Researcher: The target is a solute-binding protein family 3/N-terminal domain-containing protein from Oleiphilus sp. HI0079, possibly just one domain of it.

Target sequence: MAKKATVDGLLTYPSKSRQEYLLFSERPTYVMDYSYVIYNKNNPRSAELARLPSFRALGDFIMATEGPDVADSWEEVNLPIDAFPRFYVNKAIQMFHLVLRRNSADYFIRNLEEAKYIARSLGYSEQLGYTKVTFKTQNVVPFHLGIQRSHPKSQYIIQQINAVQRSQEFEQEAMQIIKRYQ

Starting 70-residue minibinder: MRREIRREIERLERRLEELRRRREEEGEEGGEEEEIFAEFRVLLLAAFIIIVFFGSPSVSISAEGNEVIF

Structure prediction before any mutation:
Amino acid sequence: MAKKATVDGLLTYPSKSRQEYLLFSERPTYVMDYSYVIYNKNNPRSAELARLPSFRALGDFIMATEGPDVADSWEEVNLPIDAFPRFYVNKAIQMFHLVLRRNSADYFIRNLEEAKYIARSLGYSEQLGYTKVTFKTQNVVPFHLGIQRSHPKSQYIIQQINAVQRSQEFEQEAMQIIKRYQ
Amino acid sequence: MRREIRREIERLERRLEELRRRREEEGEEGGEEEEIFAEFRVLLLAAFIIIVFFGSPSVSISAEGNEVIF
């Protein structure tokens, strides 16, 4: 039997094309929110970063971001290069070093739970500052469990997943895990 | 760092195997529904951890037979 028959589903963004062959849960398991500006509390301008009047004020600061060979349509719309200066890195972890260790760049954009975890693992928890901002467009990515529609138990599986995601036990355990690693 | 999260996933995997072992020993009657529900909860927690902490754009899962695996 081919090994590909062992992949029955994905926890992923429920795009229209994926909905054609995956049956998705009603609720997201987790929602990634990329509306956080991550900065160093020890940055000489940290008070400005803590109290940004709008995302446009970021033009007076230097972003760390991956690239430049990575196409990111959200970034092109919200943080165009001609108005938002930046340093490019090859790996995401270098953003944390440039901003939280060295102050070589002033900020980066990330999901907050991930940023807290990585900063903690690098020893930067006490330097970690963050500010939620509203950009021109949202960068919010819901992750749903999708099961192959061709799976003979697909309806039963998704029904169980929907019930699990509504349960207090799942919500409490998921929250405890997030807190444990922050 | 990532070692802590890998150990968390391993704990969840052991919990899943224990739930499946109990379900097989009890047969398909009795509390099967609650055991299957708990199995799905454990699986979903493991996938959740990978999405949140490893920044993965997706996580594959497998549900061979009545079992769900990563």

What is the site like?

Modeller: It spans several target helices and neighbouring strands. The binder's first helix lies near target Tyr117 and Tyr181, its second covers a largely hydrophobic surface around target Phe170, and its first strand pairs with target Asp8 to Leu11. Every structure and outcome here is computed, not measured.

Researcher: The starting design is our incumbent, the best so far. Would Met1Leu, Arg15Gln and Ile49Phe leave binding unaffected?

Modeller: Yes, predicted binding is essentially unchanged, so the incumbent stays. Leu1 loses the methionine's contacts with target Tyr117 and Ser121, and Gln15 gives up a salt bridge to target Glu173, which binder Arg11 takes over. Phe49 keeps target Ile177 and adds Tyr181. Binder Glu4 also loses its bridge to target Arg120, and some strand hydrogen bonds go. Gains and losses may cancel.

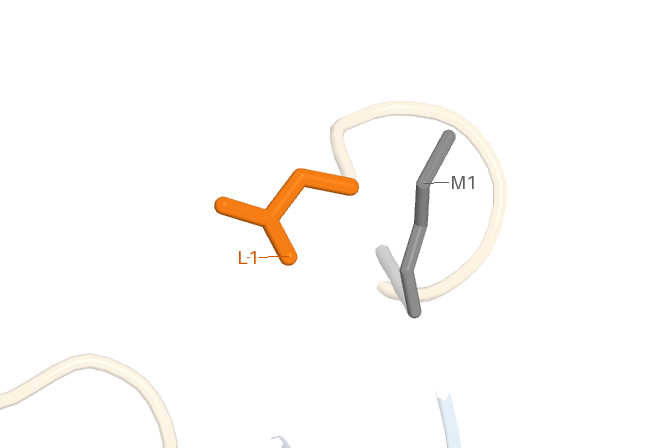
Met1Leu, with the old binder laid onto the new pose and no target residue close enough to draw; close-ups show old side chains gray, new ones orange and target residues blue. Dashes in these pictures mark polar contacts in a single prediction; only those that persist from model to model count as bonds in the text.

Researcher: Do Glu4Tyr, Phe40Tyr and Arg41Asp compromise binding relative to the incumbent?

Modeller: Yes, severely, according to the prediction, which finds no reliable binding arrangement. Binder Glu4 previously paired with target Arg120, Phe40 lay against target Ile157, Gln160 and Ile161, and Arg41 against target Val164, Glu169 and Phe170. An aspartate near that glutamate could be repelled, but no one mutation can be blamed.

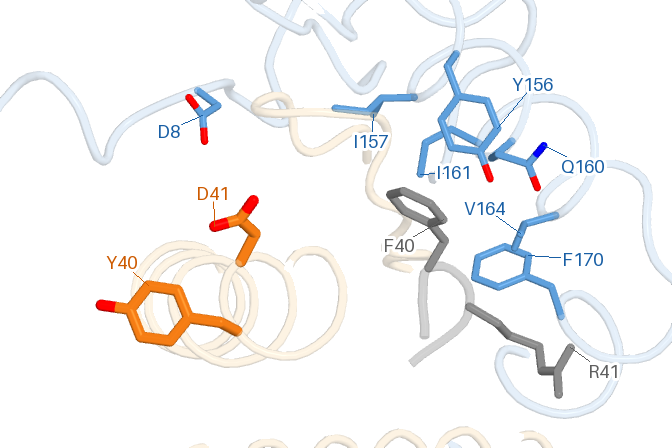
Phe40Tyr and Arg41Asp, laid onto the earlier pose, with target Ile157, Gln160, Ile161, Val164 and Phe170.

Researcher: Does Ala63Ile cost us anything in binding?

Modeller: No, it gains predicted binding and becomes the incumbent. This binder loop position keeps its backbone hydrogen bond and packing with target Asp8, and now reaches target Ile157. The larger side chain probably covers hydrophobic surface that alanine leaves open. Binder Leu44 also picks up target Leu145.

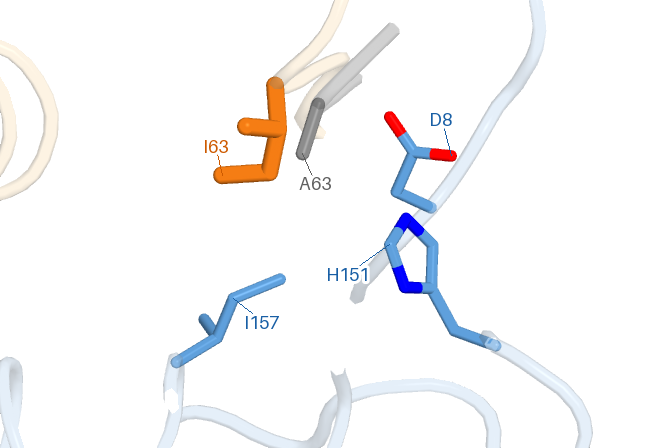
Ala63Ile with target Asp8, His151 and Ile157.

Researcher: Would one anticipate the Glu4Ile candidate to bind less well than the incumbent?

Modeller: Yes, weaker binding is anticipated. Isoleucine still rests against target Tyr181 but cannot form the salt bridge to target Arg120. With nothing new to compensate, that loss is the likely cause.

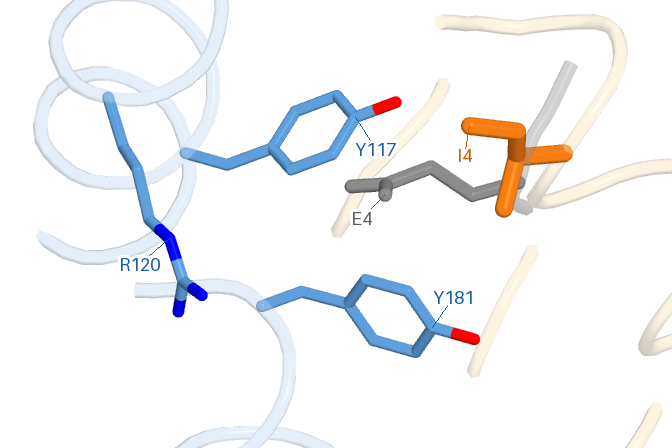
Glu4Ile with target Tyr117, Arg120 and Tyr181.

Researcher: Is Ile63Leu a gain-of-affinity mutation?

Modeller: No, it reduces predicted affinity. Leucine touches the same target residues, Asp8 and Ile157, and keeps the backbone hydrogen bond, so the contacts don't explain the drop. Isoleucine branches closer to the backbone, which may suit this spot better.

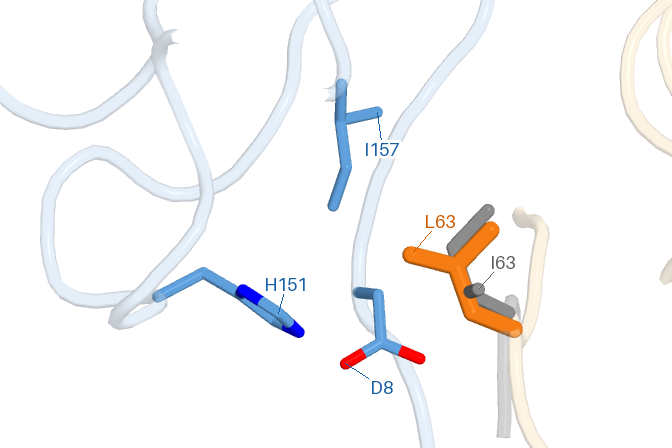
Ile63Leu with target Asp8, His151 and Ile157.

Researcher: Do Glu4Asp, Glu8Asp and Ile61Met raise, lower or preserve binding?

Modeller: They lower it in the prediction. Both acids in the binder's first helix get shorter. Asp4 hydrogen-bonds to target Tyr117 but no longer bridges to Arg120, while the binder's Asp8 keeps its links to target Arg180 and Tyr181 but stops packing against that ring. Met61 preserves the strand pairing and adds target Leu11. Lost reach is plausible, though not isolated.

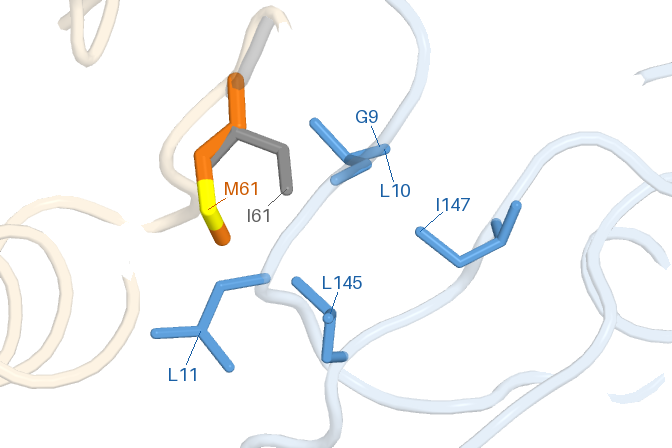
Ile61Met with target Gly9, Leu11, Leu145 and Ile147.

Researcher: Is it true that Ile5Thr, Leu44Ile and Ile61Leu would leave binding unaffected?

Modeller: No, predicted binding drops. Binder Thr5 trades packing against target Tyr117 and Tyr181 for a hydrogen bond to Tyr117. Ile44 shifts from target Thr29 and Gln165 toward Ile161 and Val164, while Leu61 keeps the old contacts. Reduced hydrophobic cover of the tyrosines could matter, as could placing a beta-branched residue in the second helix.

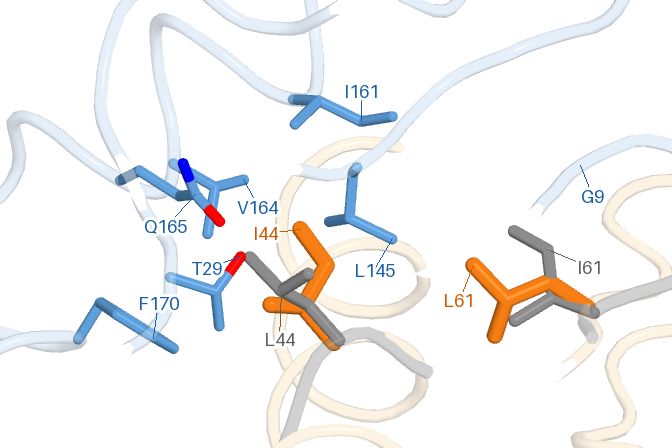
Ile61Leu and Leu44Ile with target Gly9, Thr29, Leu145, Ile161, Val164, Gln165 and Phe170.

Researcher: Do Phe37Glu, Phe48Leu and Pro57Asp compromise binding?

Modeller: No, they are a predicted improvement, and all three pass into the new incumbent. Binder Glu37 only grazes target Ala163 and Val164, where phenylalanine packed. Leu48 keeps target Thr29, Tyr30 and Ile178 and exchanges Ala174 for Phe170, while binder Leu45 gains target Ile177. Asp57 makes a backbone hydrogen bond to target Thr12, which proline only brushed. Easier helix seating or that new bond may help, but the credit is shared.

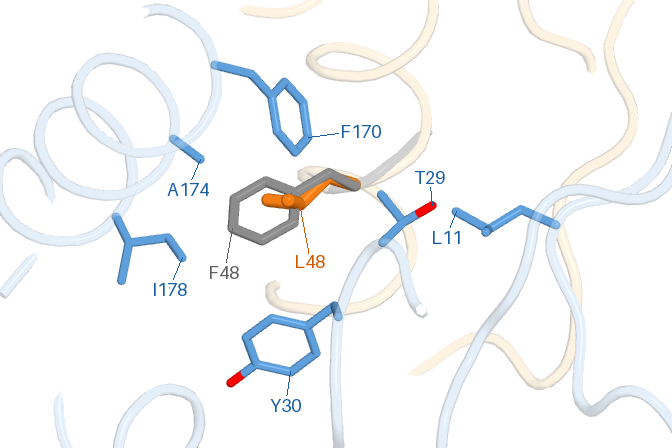
Phe48Leu with target Thr29, Tyr30, Phe170, Ala174 and Ile178.

Researcher: Does Gly31Ala cost us anything?

Modeller: No, predicted binding holds, and the incumbent stays. Neither residue makes lasting contact with the target from this binder loop, so an added methyl group presumably matters little.

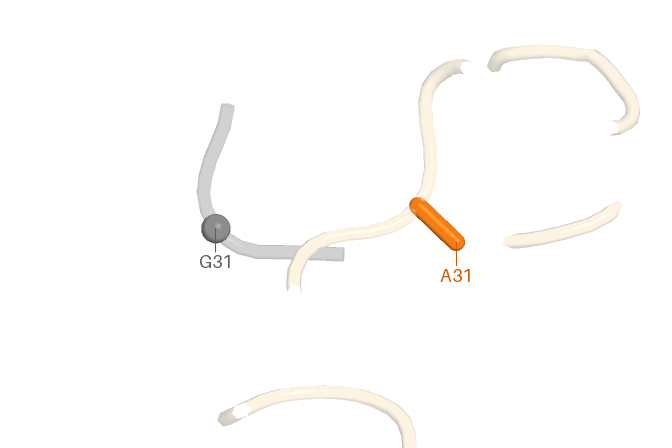
Gly31Ala, with the old binder laid onto the new pose and no target residue close enough to draw.

Researcher: Would one expect a candidate with Leu44Met, Ser62Ala and Glu67Asp to bind less well?

Modeller: Yes, much weaker binding is expected. Binder Met44 touches the same target residues as leucine, and position 67 stays clear of the target. Ala62 lacks the hydroxyl to hydrogen-bond with the backbone of target Thr6, though binder Asn66 gains a bond to target Lys153. These modest changes don't account for so large a fall.

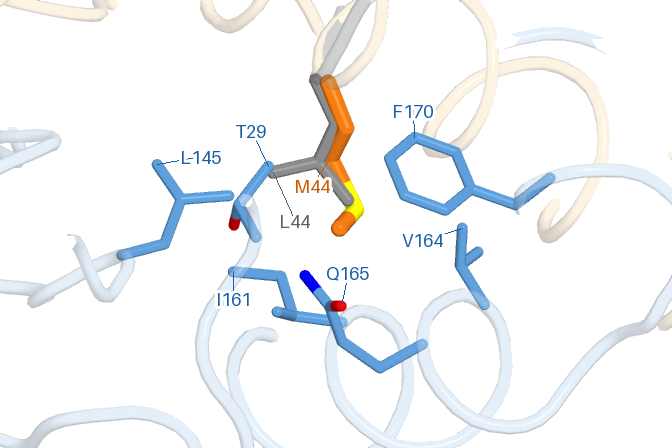
Leu44Met with target Leu145, Ile161, Val164, Gln165 and Phe170.

Researcher: Does Glu4Lys improve affinity?

Modeller: No, computed affinity falls. Lysine keeps the contact with target Tyr181, but replaces the salt bridge with a positive charge near target Arg120. Since neutral isoleucine also does worse, the missing acid may be explanation enough.

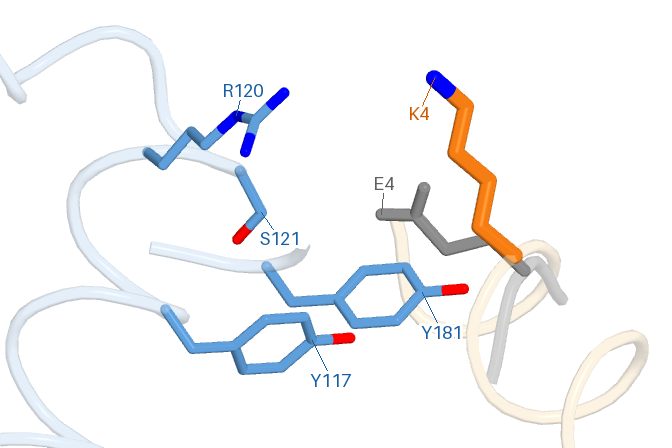
Glu4Lys with target Tyr117, Arg120 and Tyr181.

Researcher: Do Ile36Pro, Ala47Lys and Ile51Leu raise, lower or preserve binding?

Modeller: They lower predicted binding sharply, and the binder docks differently. Position 36 moves from the fringe of target Tyr156 and Gln160 to Ile93 and Ile118. Lys47 leaves target Leu11 for Ile177 and Tyr181, and Leu51 leaves target Leu11 and Phe143 for the helix around Phe170. Proline may disturb the binder's second helix, and lysine may not fit where alanine meets hydrophobic surface.

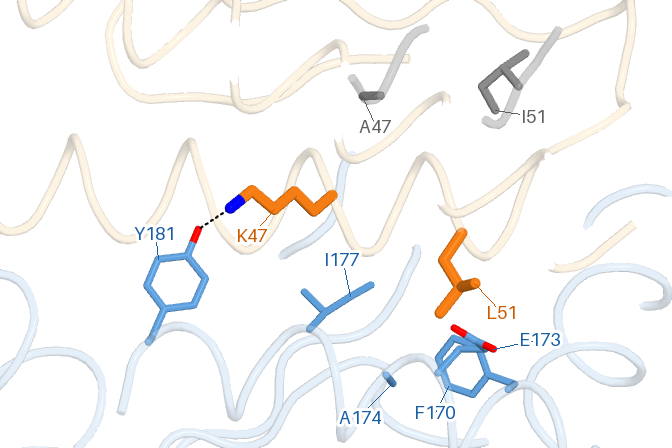
Ile51Leu and Ala47Lys, with the old binder laid onto the new pose, beside target Phe170, Glu173, Ala174, Ile177 and Tyr181.

Researcher: Would Glu67Gln leave binding unaffected?

Modeller: Yes, the prediction is about level, so it is not carried forward. In the binder's second strand, glutamate has no stable target partner and glutamine touches target Ala5. That peripheral contact apparently adds little.

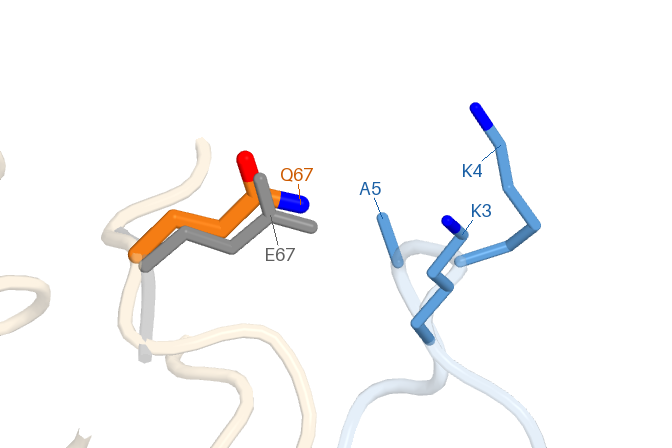
Glu67Gln with target Lys3, Lys4 and Ala5.

Researcher: Do Met1Asn, Glu4Gln and Ala47Gln compromise binding?

Modeller: Yes, heavily, in the prediction, and no trustworthy complex emerges. Binder Met1 previously lay against target Tyr117 and Ser121, Glu4 paired with target Arg120, and Ala47 met target Leu11. The candidate removes an acid and again puts a long polar side chain at position 47. Either could hurt, but their effects cannot be separated.

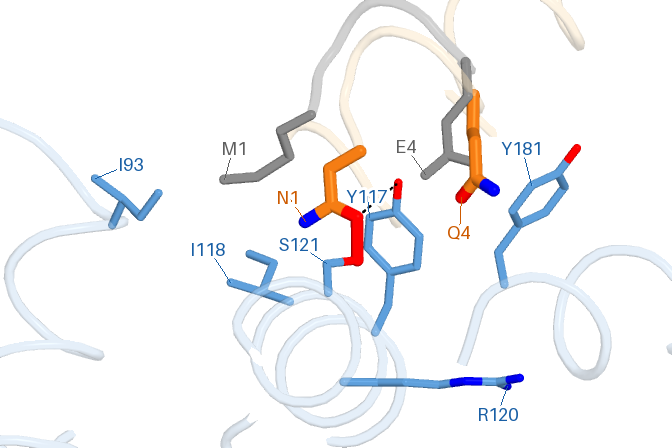
Met1Asn and Glu4Gln with target Tyr117, Ile118, Arg120, Ser121 and Tyr181.

Researcher: Do Phe40Asn, Ala46Val and Ser62Asn cost us any binding?

Modeller: No, they gain predicted binding and give a new incumbent. Binder Asn40 retains only target Ile161, dropping Ile157 and Gln160, and position 46 remains off the interface. Asn62 keeps the hydrogen bond to target Thr6's backbone and also packs against that residue. Binder Ile63 now reaches target Ile147 and Glu64 bonds to target His151, while binder Ile61 loses its packing on target Gly9 and Leu145. Removing the ring may let the neighbouring strand and loop resettle, but no mutation is isolated.

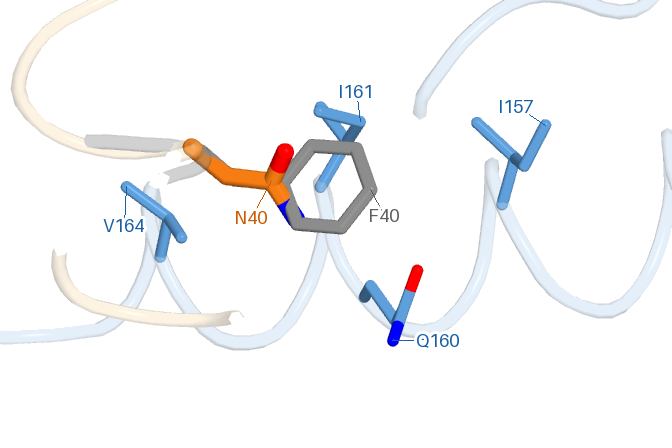
Phe40Asn with target Ile157, Gln160, Ile161 and Val164.

Researcher: Which design is best overall?

Modeller: That candidate, carrying Phe37Glu, Phe40Asn, Ala46Val, Phe48Leu, Pro57Asp, Ser62Asn and Ala63Ile. It is predicted to bind far better than the start, with a confidently modelled interface.

Final sequence: MRREIRREIERLERRLEELRRRREEEGEEGGEEEEIEAENRVLLLVALIIIVFFGSDSVSINIEGNEVIF

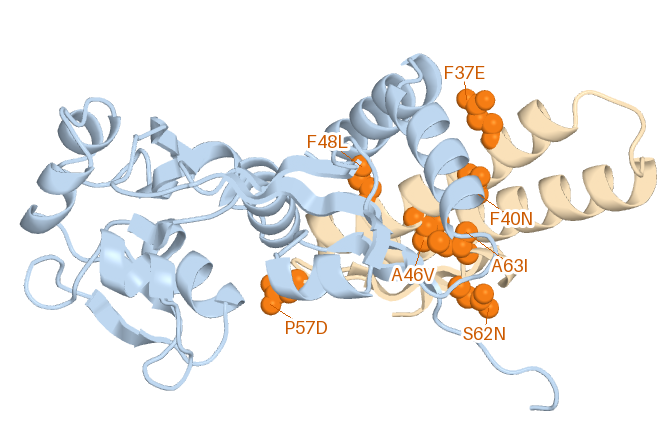
The whole final complex, with the target pale blue, the binder pale orange and side chains that differ from the start as orange spheres.

Researcher: What does this target want from a binder?

Modeller: In the first helix, the predictions favor glutamate at binder position 4, facing target Arg120. Less directly, they support Glu8 near target Arg180 and hydrophobic Ile5 against target Tyr117 and Tyr181.

In the second helix, they favor a hydrophobic face, with binder Leu44, Leu45 and Leu48 over the surface around target Phe170, and Ala47 and Ile51 toward target Leu11. Phenylalanine appears dispensable at 37, 40 and 48.

Along the strand, they favor backbone pairing through binder Val59 and Ile61, a hydrogen-bonding side chain at 62 for target Thr6, and isoleucine over alanine or leucine at 63, against target Ile157.

The clearest things to avoid are isoleucine or lysine at binder position 4 and leucine at 63. Long polar residues at 47, proline at 36, aspartate at 41 and replacements for Leu44 are also suspect, though each appears only alongside other mutations.